# Reading the interface between a minibinder and a DUF3223 protein

The binder covers a mixed surface of helix, strand and loop on a bacterial DUF3223 domain-containing protein, where charged side chains lie among histidines, a tyrosine and small polar residues.

The target sequence is: MARGRPVILKTRSFDKKGDASKYFAEMLNRYRPGETVSEEDALDLASLLERHPESVEKIGDGIHHFEVQAADYATQCFRVVRLDGTWDKFSYHTCISTEPALVD

The starting design, a helical minibinder of 85 residues, is: GLSLKEKIEAFKKRFYRFKANPFSPEYEDQDEELDDLMSDLDLLSSAVFNTYPDEEDPLFQKYYRILQKLLREYFRLLRAVRNAQ

This is the structural model for those sequences.
Amino acid sequence: MARGRPVILKTRSFDKKGDASKYFAEMLNRYRPGETVSEEDALDLASLLERHPESVEKIGDGIHHFEVQAADYATQCFRVVRLDGTWDKFSYHTCISTEPALVD
Amino acid sequence: GLSLKEKIEAFKKRFYRFKANPFSPEYEDQDEELDDLMSDLDLLSSAVFNTYPDEEDPLFQKYYRILQKLLREYFRLLRAVRNAQ
Repeated sequence: MARGRPVILKTRSFDKKGDASKYFAEMLNRYRPGETVSEEDALDLASLLERHPESVEKIGDGIHHFEVQAADYATQCFRVVRLDGTWDKFSYHTCISTEPALVD
Repeated sequence: GLSLKEKIEAFKKRFYRFKANPFSPEYEDQDEELDDLMSDLDLLSSAVFNTYPDEEDPLFQKYYRILQKLLREYFRLLRAVRNAQ
């Protein structure tokens, strides 16, 4: 049956995609553009980013930390900063929406 | 305002117009249009969850499936555009 699909991260699990969406929306709203995401929140974001369709490109040489940056429509979004000093933004909705390619 | 269905249809028109000719002179910067399209997809995703909080609702499943398909097409297009730059 088409029930709410769980979101399972290495750090935590959500029974439904809506629960994950609320969690990361609330996480994002605790920051302002230019701020560095806490070490605790970064663990959740690293696990989440692995679901992204372009996770390999987003992660690059490795995750150094996460930040929040300004986005369109006077909003904000997460940014991954790589070990080589480069960075890119990403959508947590994209990560939640994307199903893992493998069951294990 | 517009219903969720109308917002999705408006997005489709914008998305498929861009997809048909991403290098049209009407687009000053392809990366900016891609960013705007992703922002729209994010807002639509939030709207689906806000409008249909019960994920077992057939209407939630209908619209969420549409958004998942658009998201896959978006990243396929994004890769194609970046490879052509």

Every complex described here is modelled and every binding outcome is predicted from those models, with nothing measured. Each mutant is made from, and compared with, the best design so far, called the baseline.

## The facing sides of helices 2 and 3

Could F75R weaken the interaction with the target? Yes, it is predicted to weaken it greatly. F75, on binder helix 3, rests against target H52, P53, E54 and T94. Arginine puts a flexible, charged chain in place of that ring, and the mutant has no reliable modelled placement, suggesting that the patch needs broad nonpolar cover.

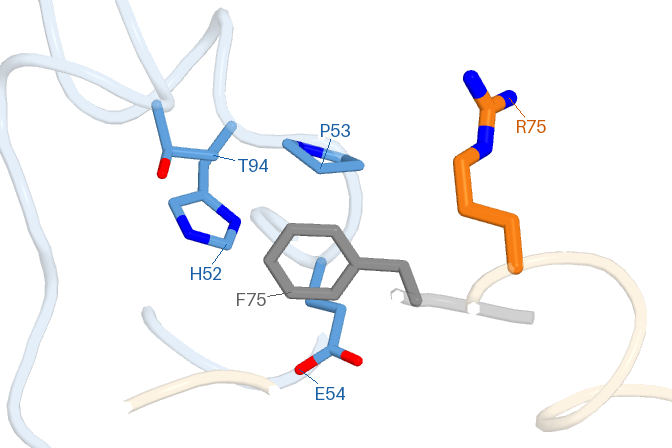
F75R beside target H52, P53, E54 and T94, with the old side chain gray, the new one orange and target residues blue. Each close-up shows one of several predicted models, with close polar atoms joined by dashes; the text counts only contacts that most of the models share.

What is the effect of S45F on binding? It is very favourable: predicted binding improves markedly. On binder helix 2, serine touches only target H93, whereas phenylalanine reaches S97 too. The larger ring probably buries more of this target helix, and S45F joins the baseline.

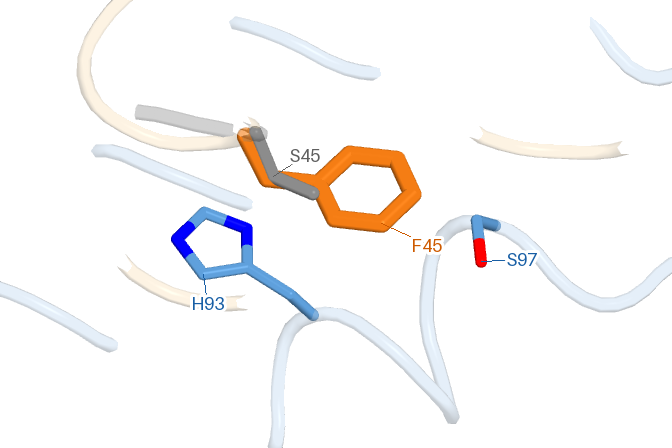
S45F with target H93 and S97.

Will R82Y let the binder engage the target more strongly? No, far less strongly, by prediction. R82, near the end of binder helix 3, forms a salt bridge with target E54, while tyrosine finds no lasting contact. Leaving that acid without a positive partner is the likely cost.

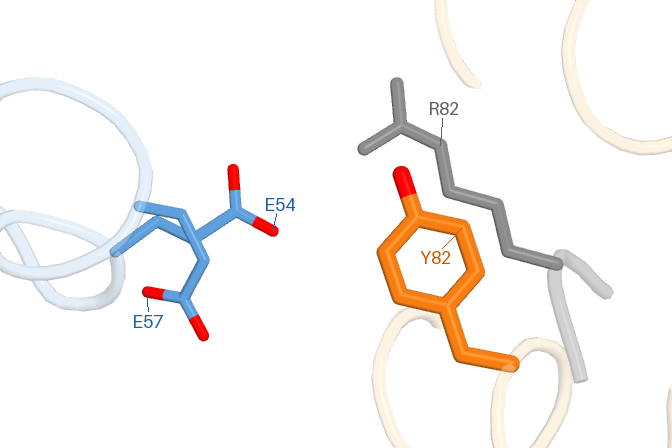
R82Y near target E54 and E57.

Could L71F weaken the interaction? Yes, a large loss is expected. L71 on binder helix 3 sits against target T94, and with phenylalanine the binder cannot be placed with confidence. Both side chains are hydrophobic, so the trouble may be shape: a rigid ring could crowd a space that fits leucine.

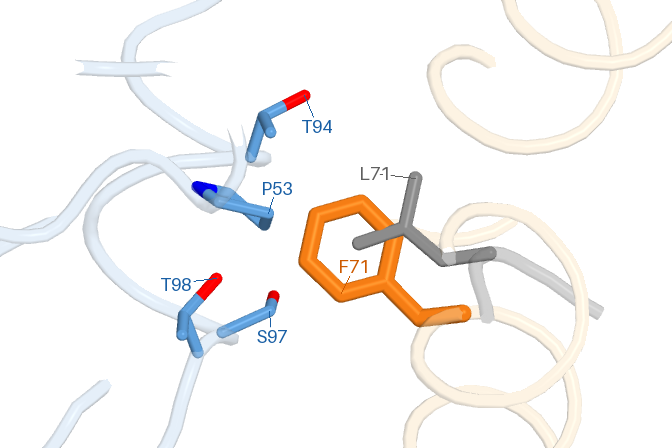
L71F among target P53, T94, S97 and T98.

How does D42T+F45E affect binding? Very unfavourably: predicted binding suffers badly. On binder helix 2, D42 hydrogen-bonds to target S91 and F45 covers target H93 and S97. The mutant settles into no convincing complex. Shortening the polar reach at one position and swapping a ring for a charge at the other could both hurt, and their shares cannot be separated.

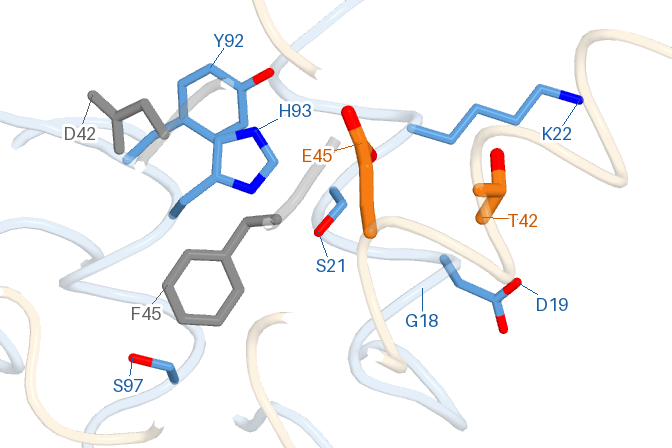
D42T+F45E with target G18, D19, S21, K22, Y92, H93 and S97.

Will M38N make the binder hold on more strongly? No, it is predicted to hold less strongly. M38 on binder helix 2 only grazes target S91 and T94, and the shorter asparagine keeps no regular contact, so even light coverage seems useful. A new contact between binder E56 and target A2 does not rescue the mutant.

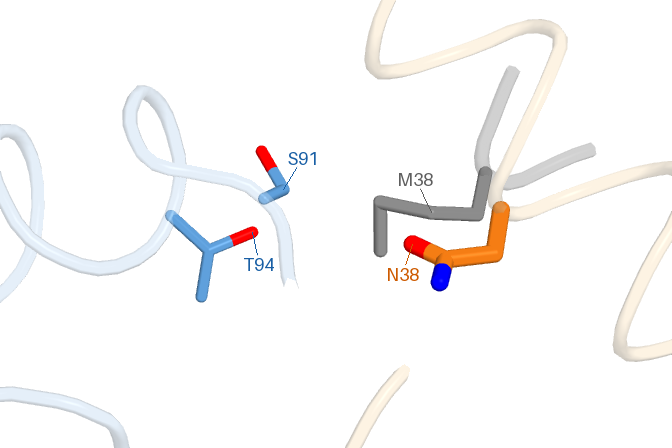
M38N beside target S91 and T94.

## The binder's loop

Could E55D weaken the interaction? That is unlikely; predicted binding stays similar. Binder E55 lies against target K16 and K17 and hydrogen-bonds to the backbone of K17 and G18. The shorter aspartate keeps the K16 contact and the K17 backbone bond, which apparently suffice. With no clear gain, the baseline retains E55.

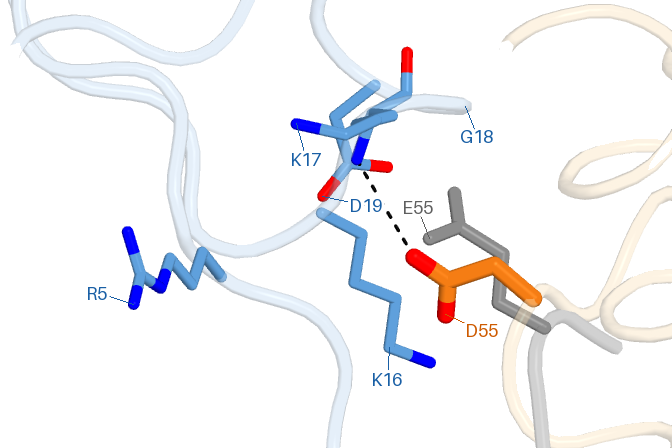
E55D with target R5, K16, K17, G18 and D19.

## Around target Y73

What does D40F do to binding? The effect is favourable: computed binding improves. On binder helix 2, a hydrogen bond to target Y73 gives way to packing against it, and a second aromatic ring plausibly suits the tyrosine better than a carboxylate does.

Nearby, binder R14 gains a hydrogen bond to target Y73, and binder D35 packs against target K89. Target D72 trades its bond with binder S39 for one with the backbone of binder D36. These shifts may contribute, and D40F is carried forward.

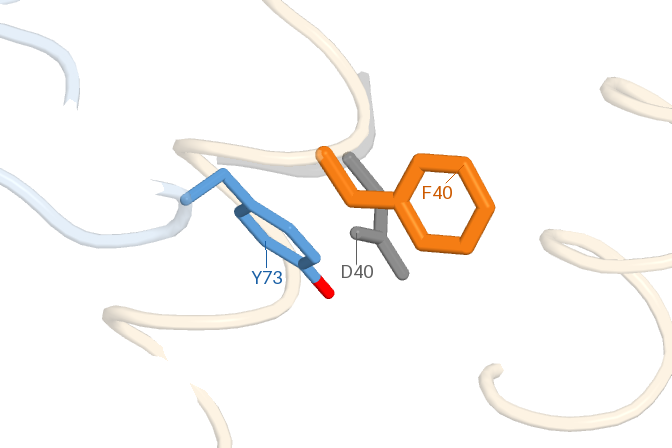
D40F next to target Y73.

## Across the target's helices

Will Y64Q+R79N let the binder engage more strongly? No, the prediction is for much weaker binding. On binder helix 3, Y64 lies against target K17 and S97, and R79 forms a salt bridge with target E57 in this baseline. The two amides offer neither a ring nor a charge, and no dependable bound arrangement emerges. Either substitution, or both, could be responsible.

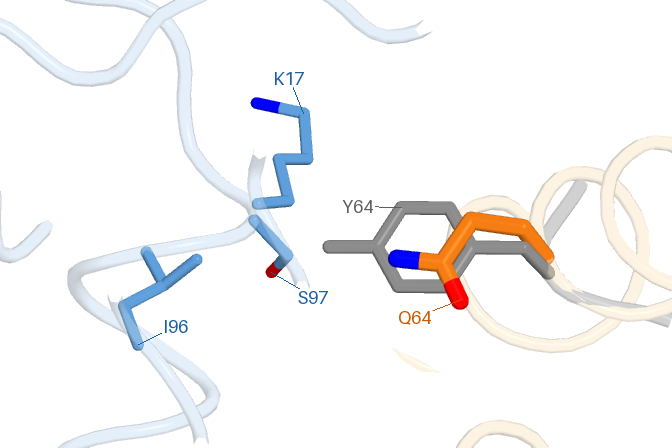
Y64Q, with the mutant laid onto the baseline's pose, near target K17, I96 and S97.

Could S46L weaken the interaction? Yes, the modelled interaction is far weaker. S46 on binder helix 2 hydrogen-bonds to target H93, whereas leucine merely brushes Y92 and H93. Binder L43 gains a contact with target T75, but binder D36 loses its bonds to target D72 and Y73 and its packing against Y73. A small hydroxyl seems to fit where extra bulk disturbs the helix's seating.

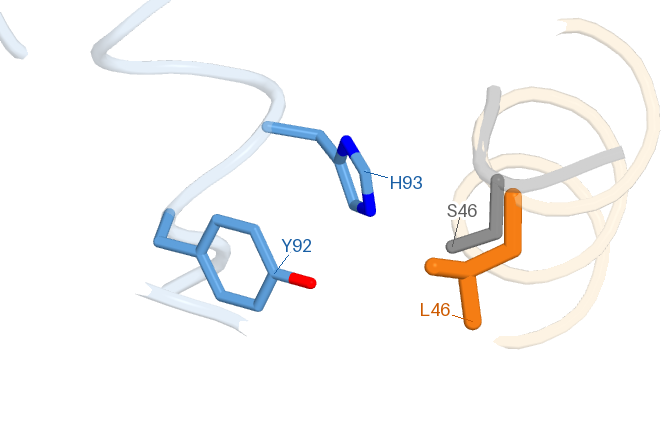
S46L beside target Y92 and H93.

How does binding respond to F49S? Very unfavourably: predicted affinity falls sharply. F49 on binder helix 2 spans target K17, G18, S21 and H93, linking two target helices. Serine is probably too small to bridge them, and the mutant's position on the target becomes uncertain.

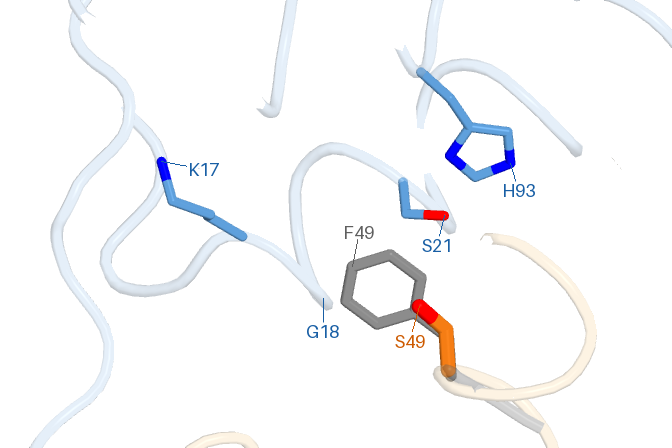
F49S, with the mutant laid onto the baseline's pose, among target K17, G18, S21 and H93.

Will F49D give a stronger grip? No, a far weaker one is expected. Aspartate makes a hydrogen bond to target S21 in place of the ring's broad packing. Binder D36 also loses its hold on target Y73, as does binder M38 on target S91. Together with F49S, this suggests that a small polar group cannot replace the buried ring.

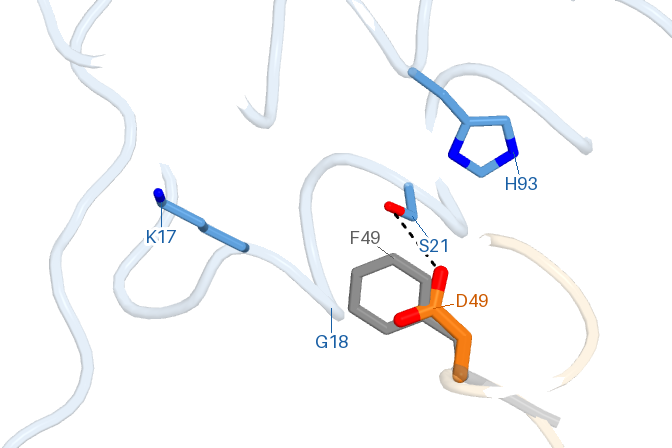
F49D among target K17, G18, S21 and H93.

## Around target S91, D72 and E54

Could M38R weaken the interaction? Yes, it is predicted to do so severely. In this baseline, binder M38 rests on target S91, and arginine leaves the complex without a trustworthy model. Its size or its charge may be hard to accommodate, though the contacts do not establish why the loss is so large.

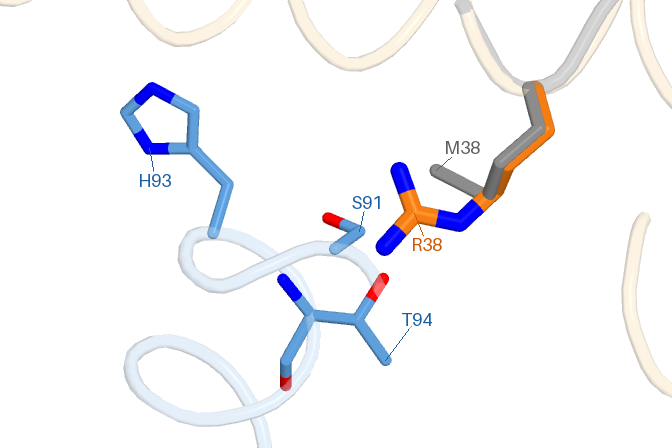
M38R, with the mutant laid onto the baseline's pose, near target S91, H93 and T94.

What is the effect of D36S+L78K? It is favourable: predicted binding improves. D36 on binder helix 2 contacts target D72 and Y73, but holds its negative charge close to that of D72. Serine gives up the Y73 contacts and hydrogen-bonds to D72, presumably without the repulsion.

On binder helix 3, L78 scarcely reaches target E54, while lysine packs against it and forms a salt bridge, despite the nearby positive charge of target K58. Binder L43 gains packing with target T75, binder E56 loses contact with target R3, and binder R79 loses its bridge to target E57. Both substitutions enter the baseline, and neither can be credited alone.

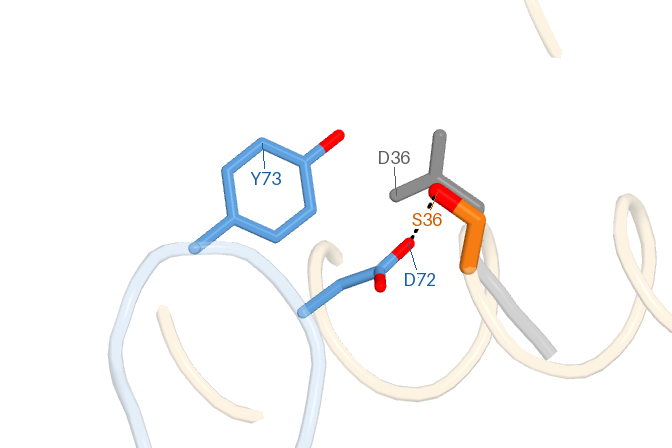
D36S beside target D72 and Y73.

Will M38Q let the binder engage more strongly? No, about as strongly, according to the prediction. Glutamine keeps the packing against target S91 and adds a hydrogen bond to T94, while binder D42 loses contact with target H93. Being uncharged and close to methionine in length may explain why it is tolerated where asparagine and arginine are not. The baseline keeps M38.

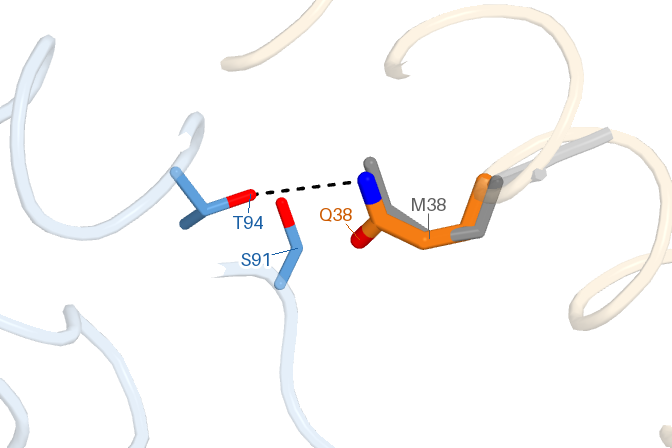
M38Q with target S91 and T94.

Could D42Q weaken the interaction? Yes, weaker binding is predicted. Glutamine still hydrogen-bonds to target S91, but packs there instead of against H93. Binder S39 and E56 gain contacts with target D72 and R3, respectively. Aspartate's shorter reach or its charge may suit the site better, though the contacts leave this open.

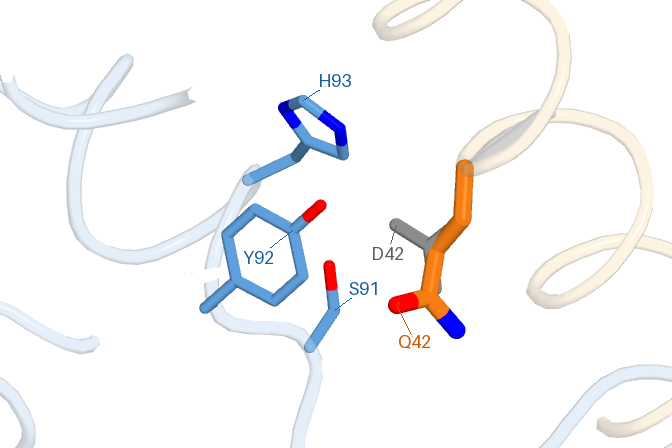
D42Q near target S91, Y92 and H93.

## The interface as a whole

The best design overall carries D36S+D40F+S45F+L78K. It is predicted to bind far better than the starting design, and its interface is modelled with confidence.

Its sequence is: GLSLKEKIEAFKKRFYRFKANPFSPEYEDQDEELDSLMSFLDLLFSAVFNTYPDEEDPLFQKYYRILQKLLREYFRLKRAVRNAQ

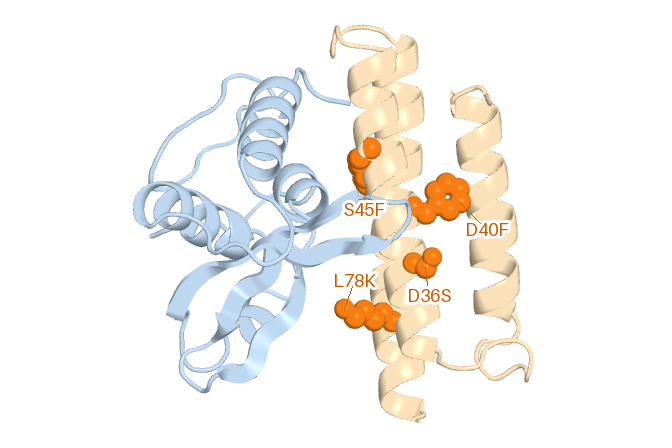
The whole final complex, with the target pale blue, the binder pale orange and side chains that differ from the start as orange spheres.

What does this target want from a binder? The predictions favour aromatic cover at several sites: binder F40 on target Y73, F45 on target H93 and S97, F49 between target K17 and H93, and F75 against target H52, P53, E54 and T94. At binder position 71 they prefer leucine to phenylalanine, and at 38 an uncharged chain about as long as methionine.

Among polar contacts, they favour binder S46 bonding to target H93, binder D42 bonding to target S91, and positive charge near target E54, with either acid acceptable at binder position 55. Binder S36 and K78 are supported only as a pair, as is keeping Y64 and R79. Arginine is preferred to tyrosine at binder position 82, although K78 supplies the salt bridge in the final model.

The predictions argue against replacing binder F49 or F75 with polar or charged residues, adding bulk at 46 or 71, exchanging D42 for glutamine, or placing asparagine or arginine at 38.